# Fitting an antibody to tubulin-specific chaperone A

The target is tubulin-specific chaperone A from the spider Araneus ventricosus, and the sequence used here may cover just one domain. The site is mostly helical, with aliphatic and aromatic side chains lying among charged and polar ones.

Target sequence: MTSETEITTLNRKRGNIKSQITKLANAVMDKAEHSIPKLQAQLDVVSKLQEKFELLKNDYYKITNQTEFAEVESSLDSVEDDLLN

Starting antibody Fv: VH: EVQLVQSGAEVKKPGSSVKVSCKASGGSSFDYRDNWVRQAPGQGLEWMGGILLFLDIVNYAQKFQGRVTITADESTSTAYMELSSLRSEDTAVYFCARESLLPGLDRYIWGQGTMVTVSS VL: QSVLTQPPSASGTPGLRVTISCSGSSSYIALFHLNWYQHLPGTAPKLLIHSNRPRSSGVPDRFSGSKSGTSASLAISGLQSEDEADYYCAAGFILFAFDVFGGGTKLTVL

Computed backbone of the complex, before any changes:
């Protein structure tokens, strides 16, 4: 409902994604060789996490752009960096 | 064009620490993942660690675990790498590199390098 | 000790094609995206190939990357004298905040 509630929800989602990524990274960086079925399962998890990450990032940009848009009239980033579209 | 500007060359004594900075010429810290890579004389490129500030994830190469600290300051678009307990074999050029998180335009850019010399 | 293995050197003739290999464990090759960097001594490395195949902006199309099984390759066609450099493969994934570099290949153009 409020901006603070939205930020709190997004922070919880970020914490959940970070936890899932950390667990996957530990499993993948294990020095033991992986079977082909295990590798396929890990690839599926990676794809889903990357999709969740992109969605979360876009949701953060919506909130921060609304706030920063109101405050960022006096300066410009480089054209290449500022093209978040 | 985004550029990464690193702090200047340093001469350090064994046992001391060095902190190298890497400032981006724009963009949000949420837009990037930063890496630290070094090259000692006559050696190849060696990854030291990286930081993904958006998710608060930091990883270090095992060789440097316990001696390296990587941080970022999103308000200044600056990343830092600090290496402690310096030895002569830590003499190297230290690079920061930044990978863009922005969709549709992948960039992986490098700073100019910072020479760190460890000698008595 | 590099977990990605590259030949320490390669050579090629101007105008012809050269291939540089990169091999490693199934985790690093199969799961992670491969990047290729060109490094001229005294300069910063330059990204050539990212995410296995796409060329970085401004990289000529005579540079190409491929990945198959547990190995990856950088191919340079129409070889030019300015292509003489060190070439590195690296494996990583942006969400994990790490990269692993191969030992590098010194390419000589004769």
């Amino acid at each position: 409902m409020t901006s603070e509630t939205e930020i709190t929800t997004l922070n919880r989602k970020r914490g959940n994604i970070k936890s899932q990524i950390t667990k996957l990274a530990n499993a993948v960086m294990d020095k033991a060789e992986h079977s082909i079925p295990k590798l396929q399962a890990q690839l599926d998890v990676v794809s889903k996490l990357q999709e969740k990450f992109e969605l979360l990032k876009n949701d953060y940009y919506k909130i921060t752009n609304q706030t920063e848009f109101a405050e960022v009239e006096s300066s410009l980033d480089s054209v290449e960096d500022d093209l978040l579209n | 064009e985004v550029q990464l500007v690193q702090s200047g060359a340093e001469v350090k004594k064994p046992g001391s620490s060095v902190k190298v900075s890497c400032k981006a010429s724009g963009g949000s810290s949420f837009d990037y993942r930063d890496n630290w890579v070094r090259q000692a004389p006559g050696q190849g490129l060696e990854w030291m660690g990286g930081i993904l500030l958006f998710l608060d994830i930091v990883n270090y190469a095992q060789k440097f675990q316990g001696r390296v600290t990587i941080t970022a300051d999103e308000s200044t678009s600056t990343a830092y790498m600090e290496l402690s307990s310096l030895r002569s074999e830590d003499t190297a050029v230290y690079f920061c590199a930044r990978e863009s998180l922005l969709p549709g335009l992948d960039r992986y850019i490098w700073g100019q390098g910072t020479m760190v010399t460890v000698s008595s | 000790q590099s977990v990605l293995t590259q030949p320490p050197s390669a050579s090629g003739t101007p105008g012809l094609r050269v291939t540089i290999s990169c091999s490693g464990s199934s985790s690093y090759i199969a799961l992670f995206h491969l990047n290729w960097y060109q490094h001229l001594p005294g300069t910063a490395p330059k990204l050539l190939i990212h995410s296995n195949r796409p060329r970085s902006s401004g990289v000529p199309d005579r540079f190409s990357g491929s990945k198959s099984g547990t190995s990856a390759s950088l191919a340079i066609s129409g070889l030019q004298s300015e292509d003489e450099a060190d070439y590195y493969c690296a494996a990583g994934f942006i969400l994990f905040a790490f990269d692993v570099f191969g030992g590098g290949t010194k390419l000589t153009v004769l």

Numbering runs sequentially along each chain. Antibody residues are labelled heavy-chain or light-chain, and the residues they contact belong to the target. Every structure and outcome here is predicted, and none has been measured. Each variant is built on the best design so far, the incumbent, and compared with it.

## 1. Light-chain Ser26 to Asn

This CDR-L1 serine has no consistent contact with the target. With asparagine in its place, predicted affinity is essentially unchanged, and the incumbent stays. The new amide only grazes target Glu33, probably too lightly to matter.

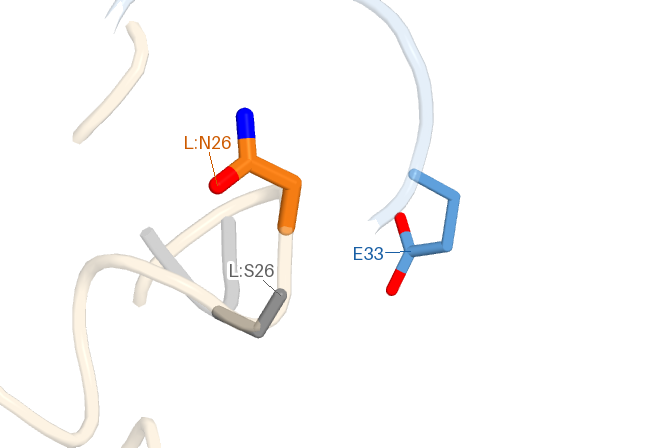
Light-chain Ser26 to Asn near target Glu33, with the old binder laid onto the new pose, the old side chain gray, the new one orange and the target blue. Dashes in these pictures mark polar contacts in a single prediction; some don't hold up in repeat predictions, and the text doesn't count them.

## 2. Heavy-chain Leu55 to Phe, light-chain Phe93 to His

Heavy-chain Leu55, in CDR-H2, rests against target Arg14, Ile17 and Phe53. Light-chain Phe93, in CDR-L3, meets Val46 and Gln50. The variant ranks higher, and both swaps carry forward.

The new phenylalanine keeps the leucine's partners, adds Lys18 and Ile21, and makes a backbone hydrogen bond with Lys18. The histidine retains only Val46. Meanwhile, heavy-chain Asp56 loses its salt bridge to Lys18, and light-chain Leu95 trades Ile21 for Leu49. Broader packing by the new phenyl ring is a plausible explanation, though neither swap is tested alone.

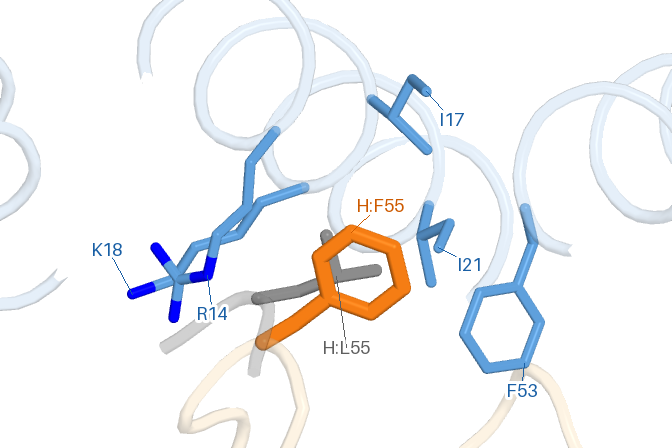
Heavy-chain Leu55 to Phe among target Arg14, Ile17, Lys18, Ile21 and Phe53.

## 3. Heavy-chain Phe55 to Asp, light-chain Phe96 to Leu

Heavy-chain Phe55 covers the patch around target Ile17, Ile21 and Phe53, while light-chain Phe96, in CDR-L3, lies against Ile21, Leu24 and Ala25. Predicted affinity falls sharply, and the swaps are dropped.

The antibody can no longer be placed reliably, so new contacts are unknown. Aspartate might seem a match for nearby Arg14 and Lys18, but it would also bring charge onto hydrophobic surface. The smaller leucine may cost packing too.

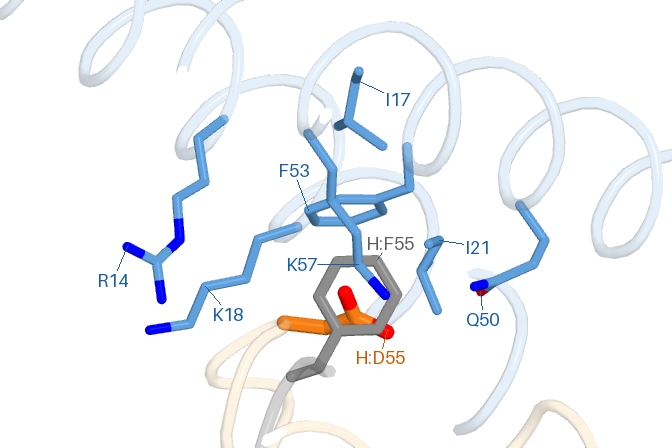
Heavy-chain Phe55 to Asp with target residues including Arg14, Lys18, Ile21 and Phe53.

## 4. Light-chain Phe96 to Tyr

This swap adds a hydroxyl to the ring that touches target Ile21, Leu24 and Ala25. It is predicted to impair binding, so phenylalanine stays.

Tyrosine keeps Leu24 and reaches Val28 but gives up Ile21 and Ala25. This nonpolar patch likely offers the hydroxyl little compensation for leaving water, nudging the ring into a poorer fit.

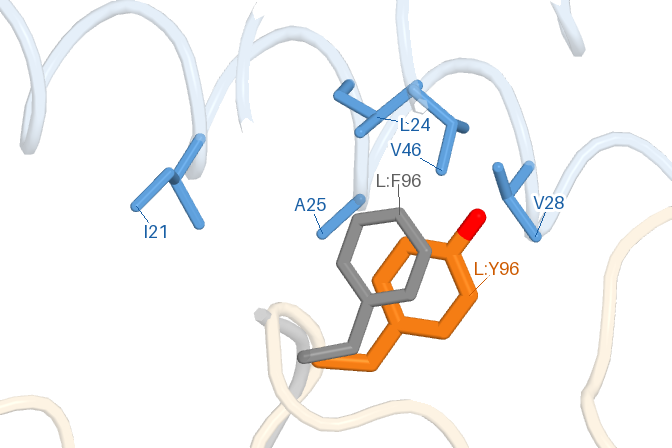
Light-chain Phe96 to Tyr beside target Ile21, Leu24, Ala25, Val28 and Val46.

## 5. Heavy-chain Phe54 to Val, Phe55 to Tyr and Asp56 to Asn

In CDR-H2, heavy-chain Phe54 nestles among target Arg14, Phe53, Leu56, Lys57 and Tyr60, with a backbone hydrogen bond to Arg14. Heavy-chain Phe55 covers the adjoining patch, and heavy-chain Asp56 brushes Lys18. The variant ranks far lower and is discarded.

No dependable arrangement of the complex emerges. Valine probably cannot fill the space of a ring, and the tyrosine hydroxyl may be awkward to bury, but the three effects cannot be separated.

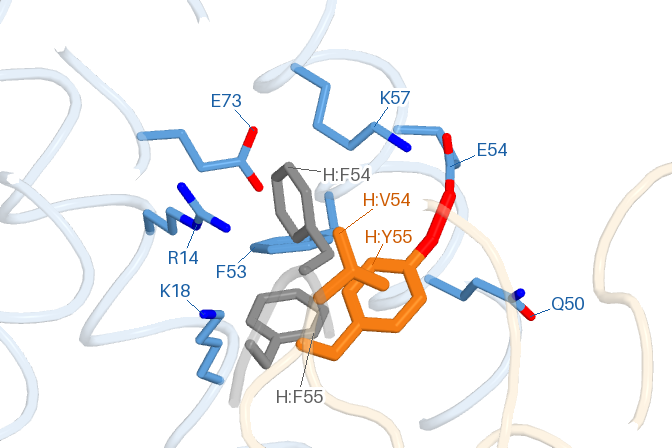
Heavy-chain Phe55 to Tyr and Phe54 to Val with target residues including Arg14, Lys18, Phe53 and Lys57.

## 6. Heavy-chain Phe30 to Arg

This CDR-H1 ring leans on target Tyr60. Replacing it leaves the modelled interaction about as strong as before, and the incumbent stands.

The arginine loses that contact and sits near target Arg14, another positive charge. The contacts alone do not explain why this is tolerated, though an exposed position could let water soften the repulsion.

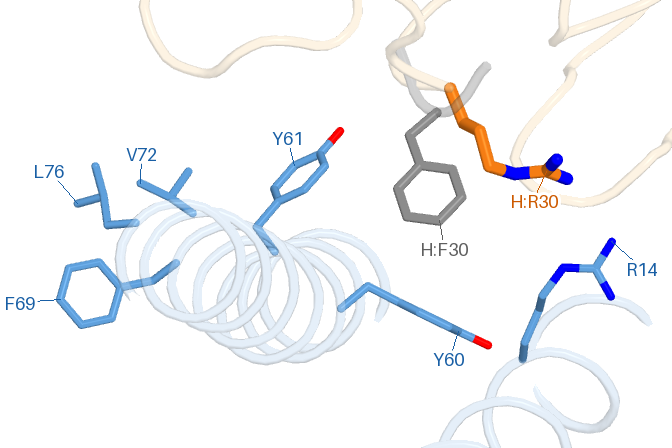
Heavy-chain Phe30 to Arg with target residues including Arg14, Tyr60 and Tyr61.

## 7. Light-chain Leu31 to Lys

Light-chain Leu31, in CDR-L1, sits among target Val28, Leu39, Gln42 and Leu43. The swap is computed to be strongly unfavorable and is not kept.

Lysine forms a salt bridge with Asp44, and light-chain Phe96 picks up Val46, yet of the leucine's partners only Leu43 remains. A surface salt bridge apparently cannot repay the lost hydrophobic packing.

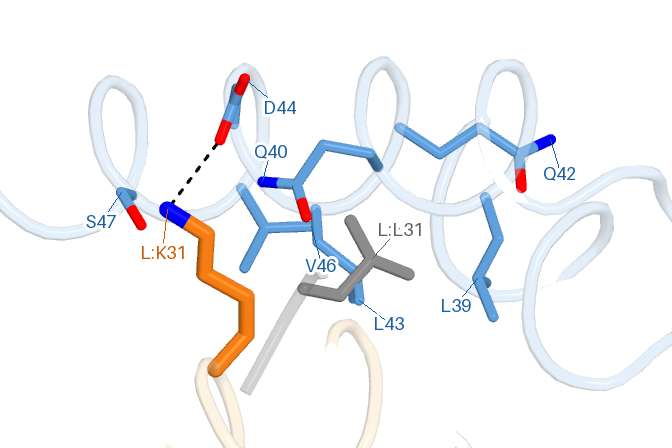
Light-chain Leu31 to Lys with target residues including Leu39, Gln42, Leu43 and Asp44.

## 8. Light-chain Leu31 to Phe and Phe32 to Trp

The same leucine, on the patch around target Leu39 and Leu43, changes along with its neighbor, which touches Val28. Predicted affinity holds roughly level, so neither swap is adopted.

The new phenylalanine keeps the leucine's contacts and adds Val46, while tryptophan still meets only Val28. This region seems to accept larger hydrophobic groups without rewarding the extra bulk.

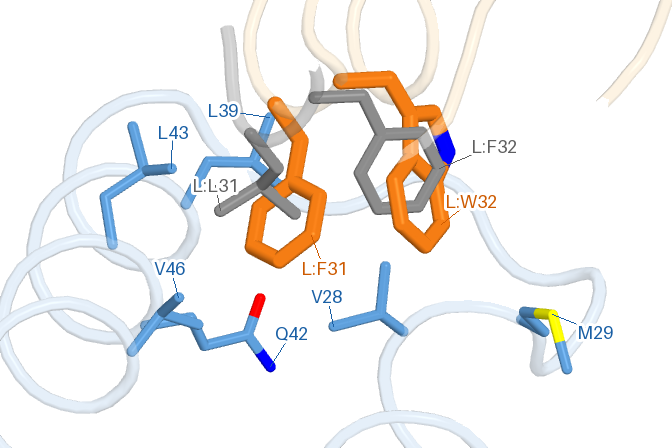
Light-chain Leu31 to Phe and Phe32 to Trp with target residues including Val28, Leu39, Leu43 and Val46.

## 9. Light-chain Ile94 to Phe

This CDR-L3 isoleucine makes only glancing contact with target Gln50. The modelled interaction gets stronger, and the variant becomes the incumbent.

The ring reaches target Phe53, which heavy-chain Leu101 stops contacting, and light-chain Leu95 regains Ile21. Here the credit belongs to a single swap. The longer, flat side chain probably suits an aromatic partner that isoleucine could not reach.

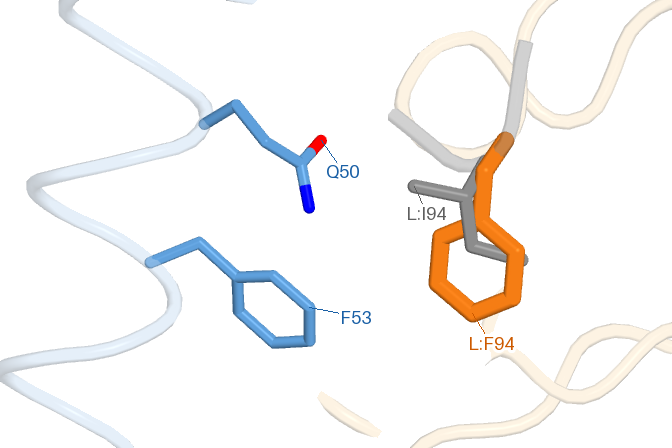
Light-chain Ile94 to Phe beside target Gln50 and Phe53.

## 10. Heavy-chain Phe55 to Trp and Leu101 to Tyr, light-chain Phe94 to Met

Both phenylalanines touch target Phe53, the heavy-chain one also spanning the helix from Arg14 to Ile21. Heavy-chain Leu101, in CDR-H3, skims Gln50 and Glu54. Together the swaps are predicted to impair binding severely, and none survives.

The docking is too uncertain to interpret. Tryptophan may be too large for its niche, or methionine a poor substitute for a ring, and the tyrosine could also contribute.

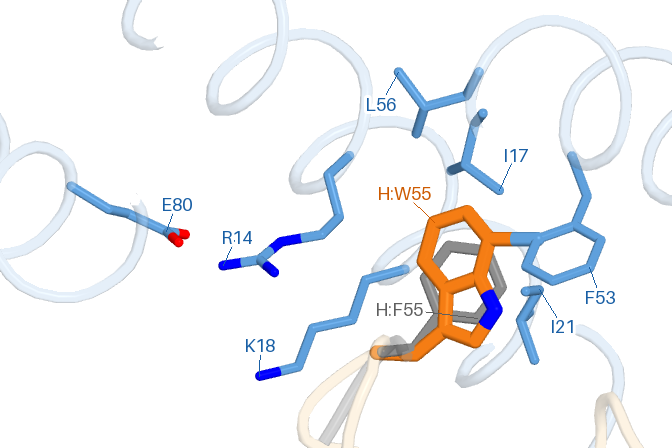
Heavy-chain Phe55 to Trp with target residues including Arg14, Ile17, Ile21 and Phe53.

## 11. Heavy-chain Ser29 to Phe, Phe54 to Gln and Phe55 to Asn

Heavy-chain Ser29, in CDR-H1, hydrogen-bonds to target Tyr61, and the paired CDR-H2 rings cover the surface around Arg14 and Phe53. Predicted affinity falls steeply, leaving the incumbent in place.

The prediction settles on no trustworthy complex. Polar amides would likely cover this hydrophobic surface poorly, although losing the serine's hydrogen bond may matter as well.

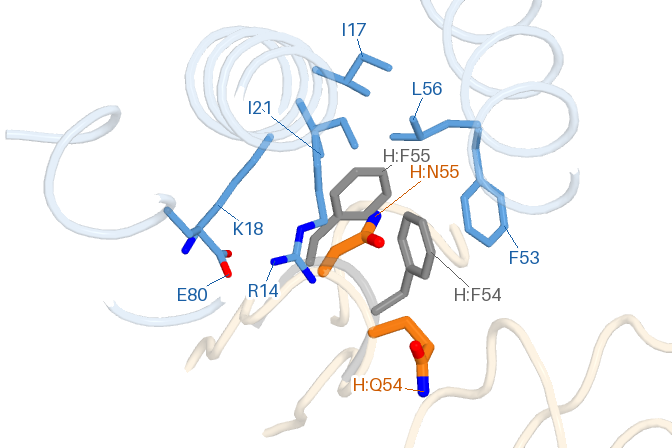
Heavy-chain Phe54 to Gln and Phe55 to Asn, laid onto the earlier design's pose, with target residues including Arg14, Ile17, Ile21 and Phe53.

## 12. Light-chain Ile29 to Met, Ala30 to Ile and Leu31 to Ile

In CDR-L1, light-chain Ile29 and Ala30 have no lasting target contacts, while light-chain Leu31 now touches just Leu39 and Leu43. The combination is computed to be favorable, and all three swaps enter the incumbent.

Light-chain Ile30 reaches Leu39, and light-chain Ile31 engages Val28, Leu39, Gln42 and Leu43. The methionine finds no steady partner. Fuller coverage of this aliphatic patch probably helps, but no individual swap can claim the gain.

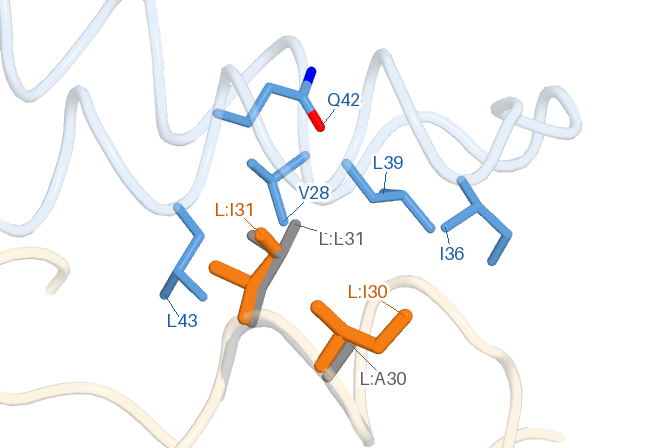
Light-chain Leu31 to Ile and Ala30 to Ile among target Val28, Ile36, Leu39, Gln42 and Leu43.

## 13. Heavy-chain Phe54 to Ile, light-chain Phe96 to Ser

Heavy-chain Phe54 contacts target Arg14, Phe53, Leu56, Lys57 and Tyr60, and light-chain Phe96 meets Ile21, Leu24, Ala25 and Val46. The modelled interaction gets much weaker, so both rings stay.

The variant has no reliable binding position. Serine is small and polar, and isoleucine lacks a ring's reach, so lost packing at either site could be responsible.

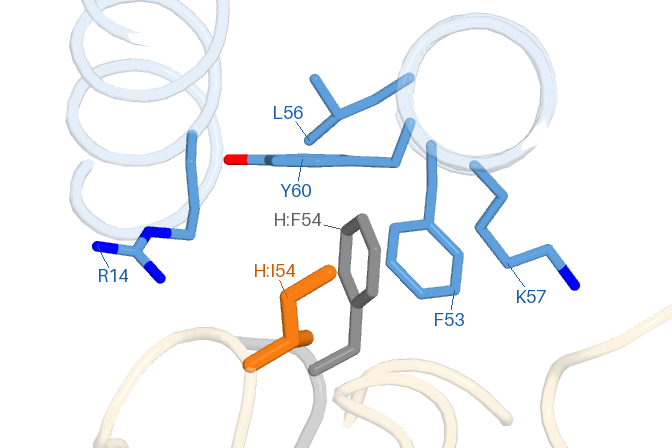
Heavy-chain Phe54 to Ile with target Arg14, Phe53, Leu56, Lys57 and Tyr60.

## 14. Heavy-chain Phe30 to Leu, light-chain Phe32 to Tyr

Heavy-chain Phe30 now rests on target Tyr61, and light-chain Phe32 on Val28. The variant ranks about level with the incumbent, which is retained.

Each replacement keeps its predecessor's partner. As variants 6 and 8 also suggest, neither position seems to require phenylalanine in particular.

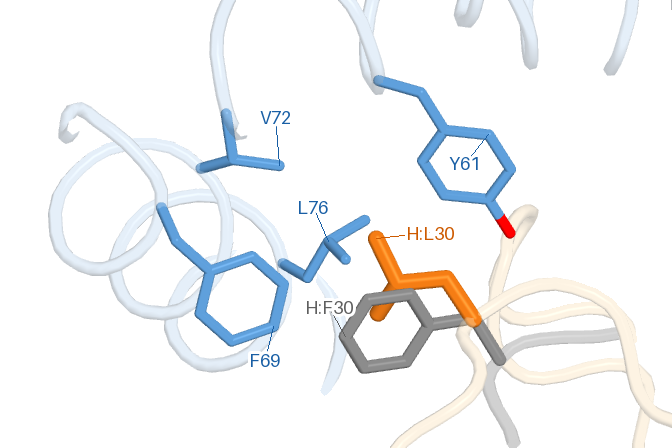
Heavy-chain Phe30 to Leu with target Tyr61, Phe69, Val72 and Leu76.

## 15. Heavy-chain Asp31 to Asn and Phe55 to Leu, light-chain Ser27 to Tyr

Heavy-chain Asp31, in CDR-H1, forms a salt bridge with target Lys57, and heavy-chain Phe55 contacts Arg14, Ile17, Lys18, Ile21 and Phe53. Light-chain Ser27, in CDR-L1, lightly brushes Val28, His34 and Leu39. This set ranks far lower and is set aside.

The antibody shifts on the target. Asparagine stays against Lys57 with a hydrogen bond instead of the salt bridge, leucine holds only Arg14 and Phe53, and tyrosine settles on Val28. The lost charge pair and reduced packing plausibly hurt, though the bulky tyrosine might also drive the shift.

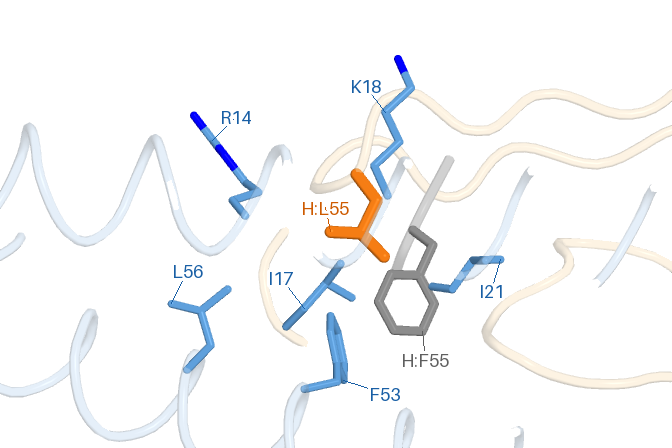
Heavy-chain Phe55 to Leu with target residues including Arg14, Ile17, Lys18, Ile21 and Phe53.

## 16. Heavy-chain Phe55 to Val, light-chain Ile30 to Arg

Heavy-chain Phe55 bridges target Phe53 and the helix bearing Ile17 and Ile21, while light-chain Ile30 touches Leu39. Predicted affinity falls by a wide margin, and the incumbent is unchanged.

Valine reaches only Lys18 and Phe53, and arginine lies against Ile36 instead of Leu39. Heavy-chain Leu52 picks up Phe53, while heavy-chain Asp31 loses its packing against Lys57. A shorter side chain on one hydrophobic patch and a charge on another are both likely costs.

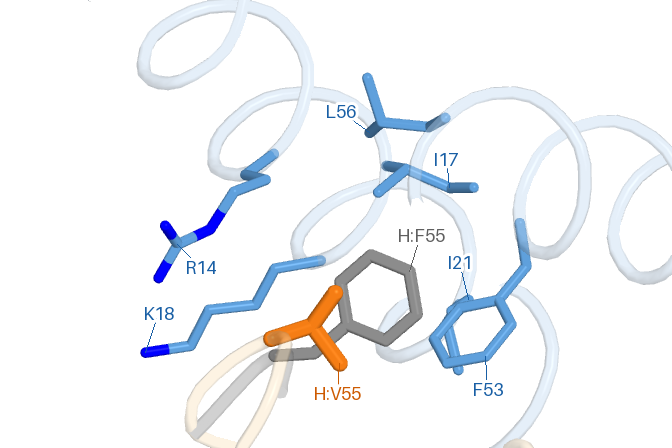
Heavy-chain Phe55 to Val with target residues including Ile17, Lys18, Ile21 and Phe53.

## What this target wants

The best design is variant 12, which ranks far higher than the start. It combines heavy-chain Leu55 to Phe with light-chain Ile29 to Met, Ala30 to Ile, Leu31 to Ile, Phe93 to His and Ile94 to Phe.

Final antibody Fv: VH: EVQLVQSGAEVKKPGSSVKVSCKASGGSSFDYRDNWVRQAPGQGLEWMGGILLFFDIVNYAQKFQGRVTITADESTSTAYMELSSLRSEDTAVYFCARESLLPGLDRYIWGQGTMVTVSS VL: QSVLTQPPSASGTPGLRVTISCSGSSSYMIIFHLNWYQHLPGTAPKLLIHSNRPRSSGVPDRFSGSKSGTSASLAISGLQSEDEADYYCAAGHFLFAFDVFGGGTKLTVL

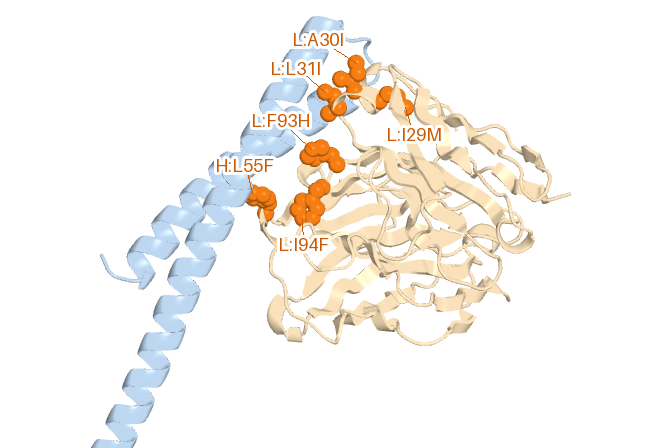
The whole final complex, with the target pale blue, the binder pale orange and side chains that differ from the start as orange spheres.

The predictions favor a largely hydrophobic interface carried by CDR-H2, CDR-L3 and CDR-L1. Around target Phe53, they favor phenylalanine at heavy-chain 54 and 55 and light-chain 94. Only the last is isolated by a single swap, but every variant that replaces either heavy-chain ring ranks far lower, always with other swaps present. Against target Ile21, Leu24 and Ala25, light-chain 96 does best as phenylalanine, with even tyrosine ranking lower.

Near target Leu39 and Leu43, the predictions favor nonpolar side chains at light-chain 30 and 31, both isoleucine in the best design. That design also keeps the salt bridge from heavy-chain Asp31 to target Lys57, although its separate value is untested. Heavy-chain 30 and light-chain 26 and 32 look more forgiving.

The changes to avoid, on these predictions, are shrinking the central rings and putting polar or charged groups on the hydrophobic patches, even where a new salt bridge is within reach.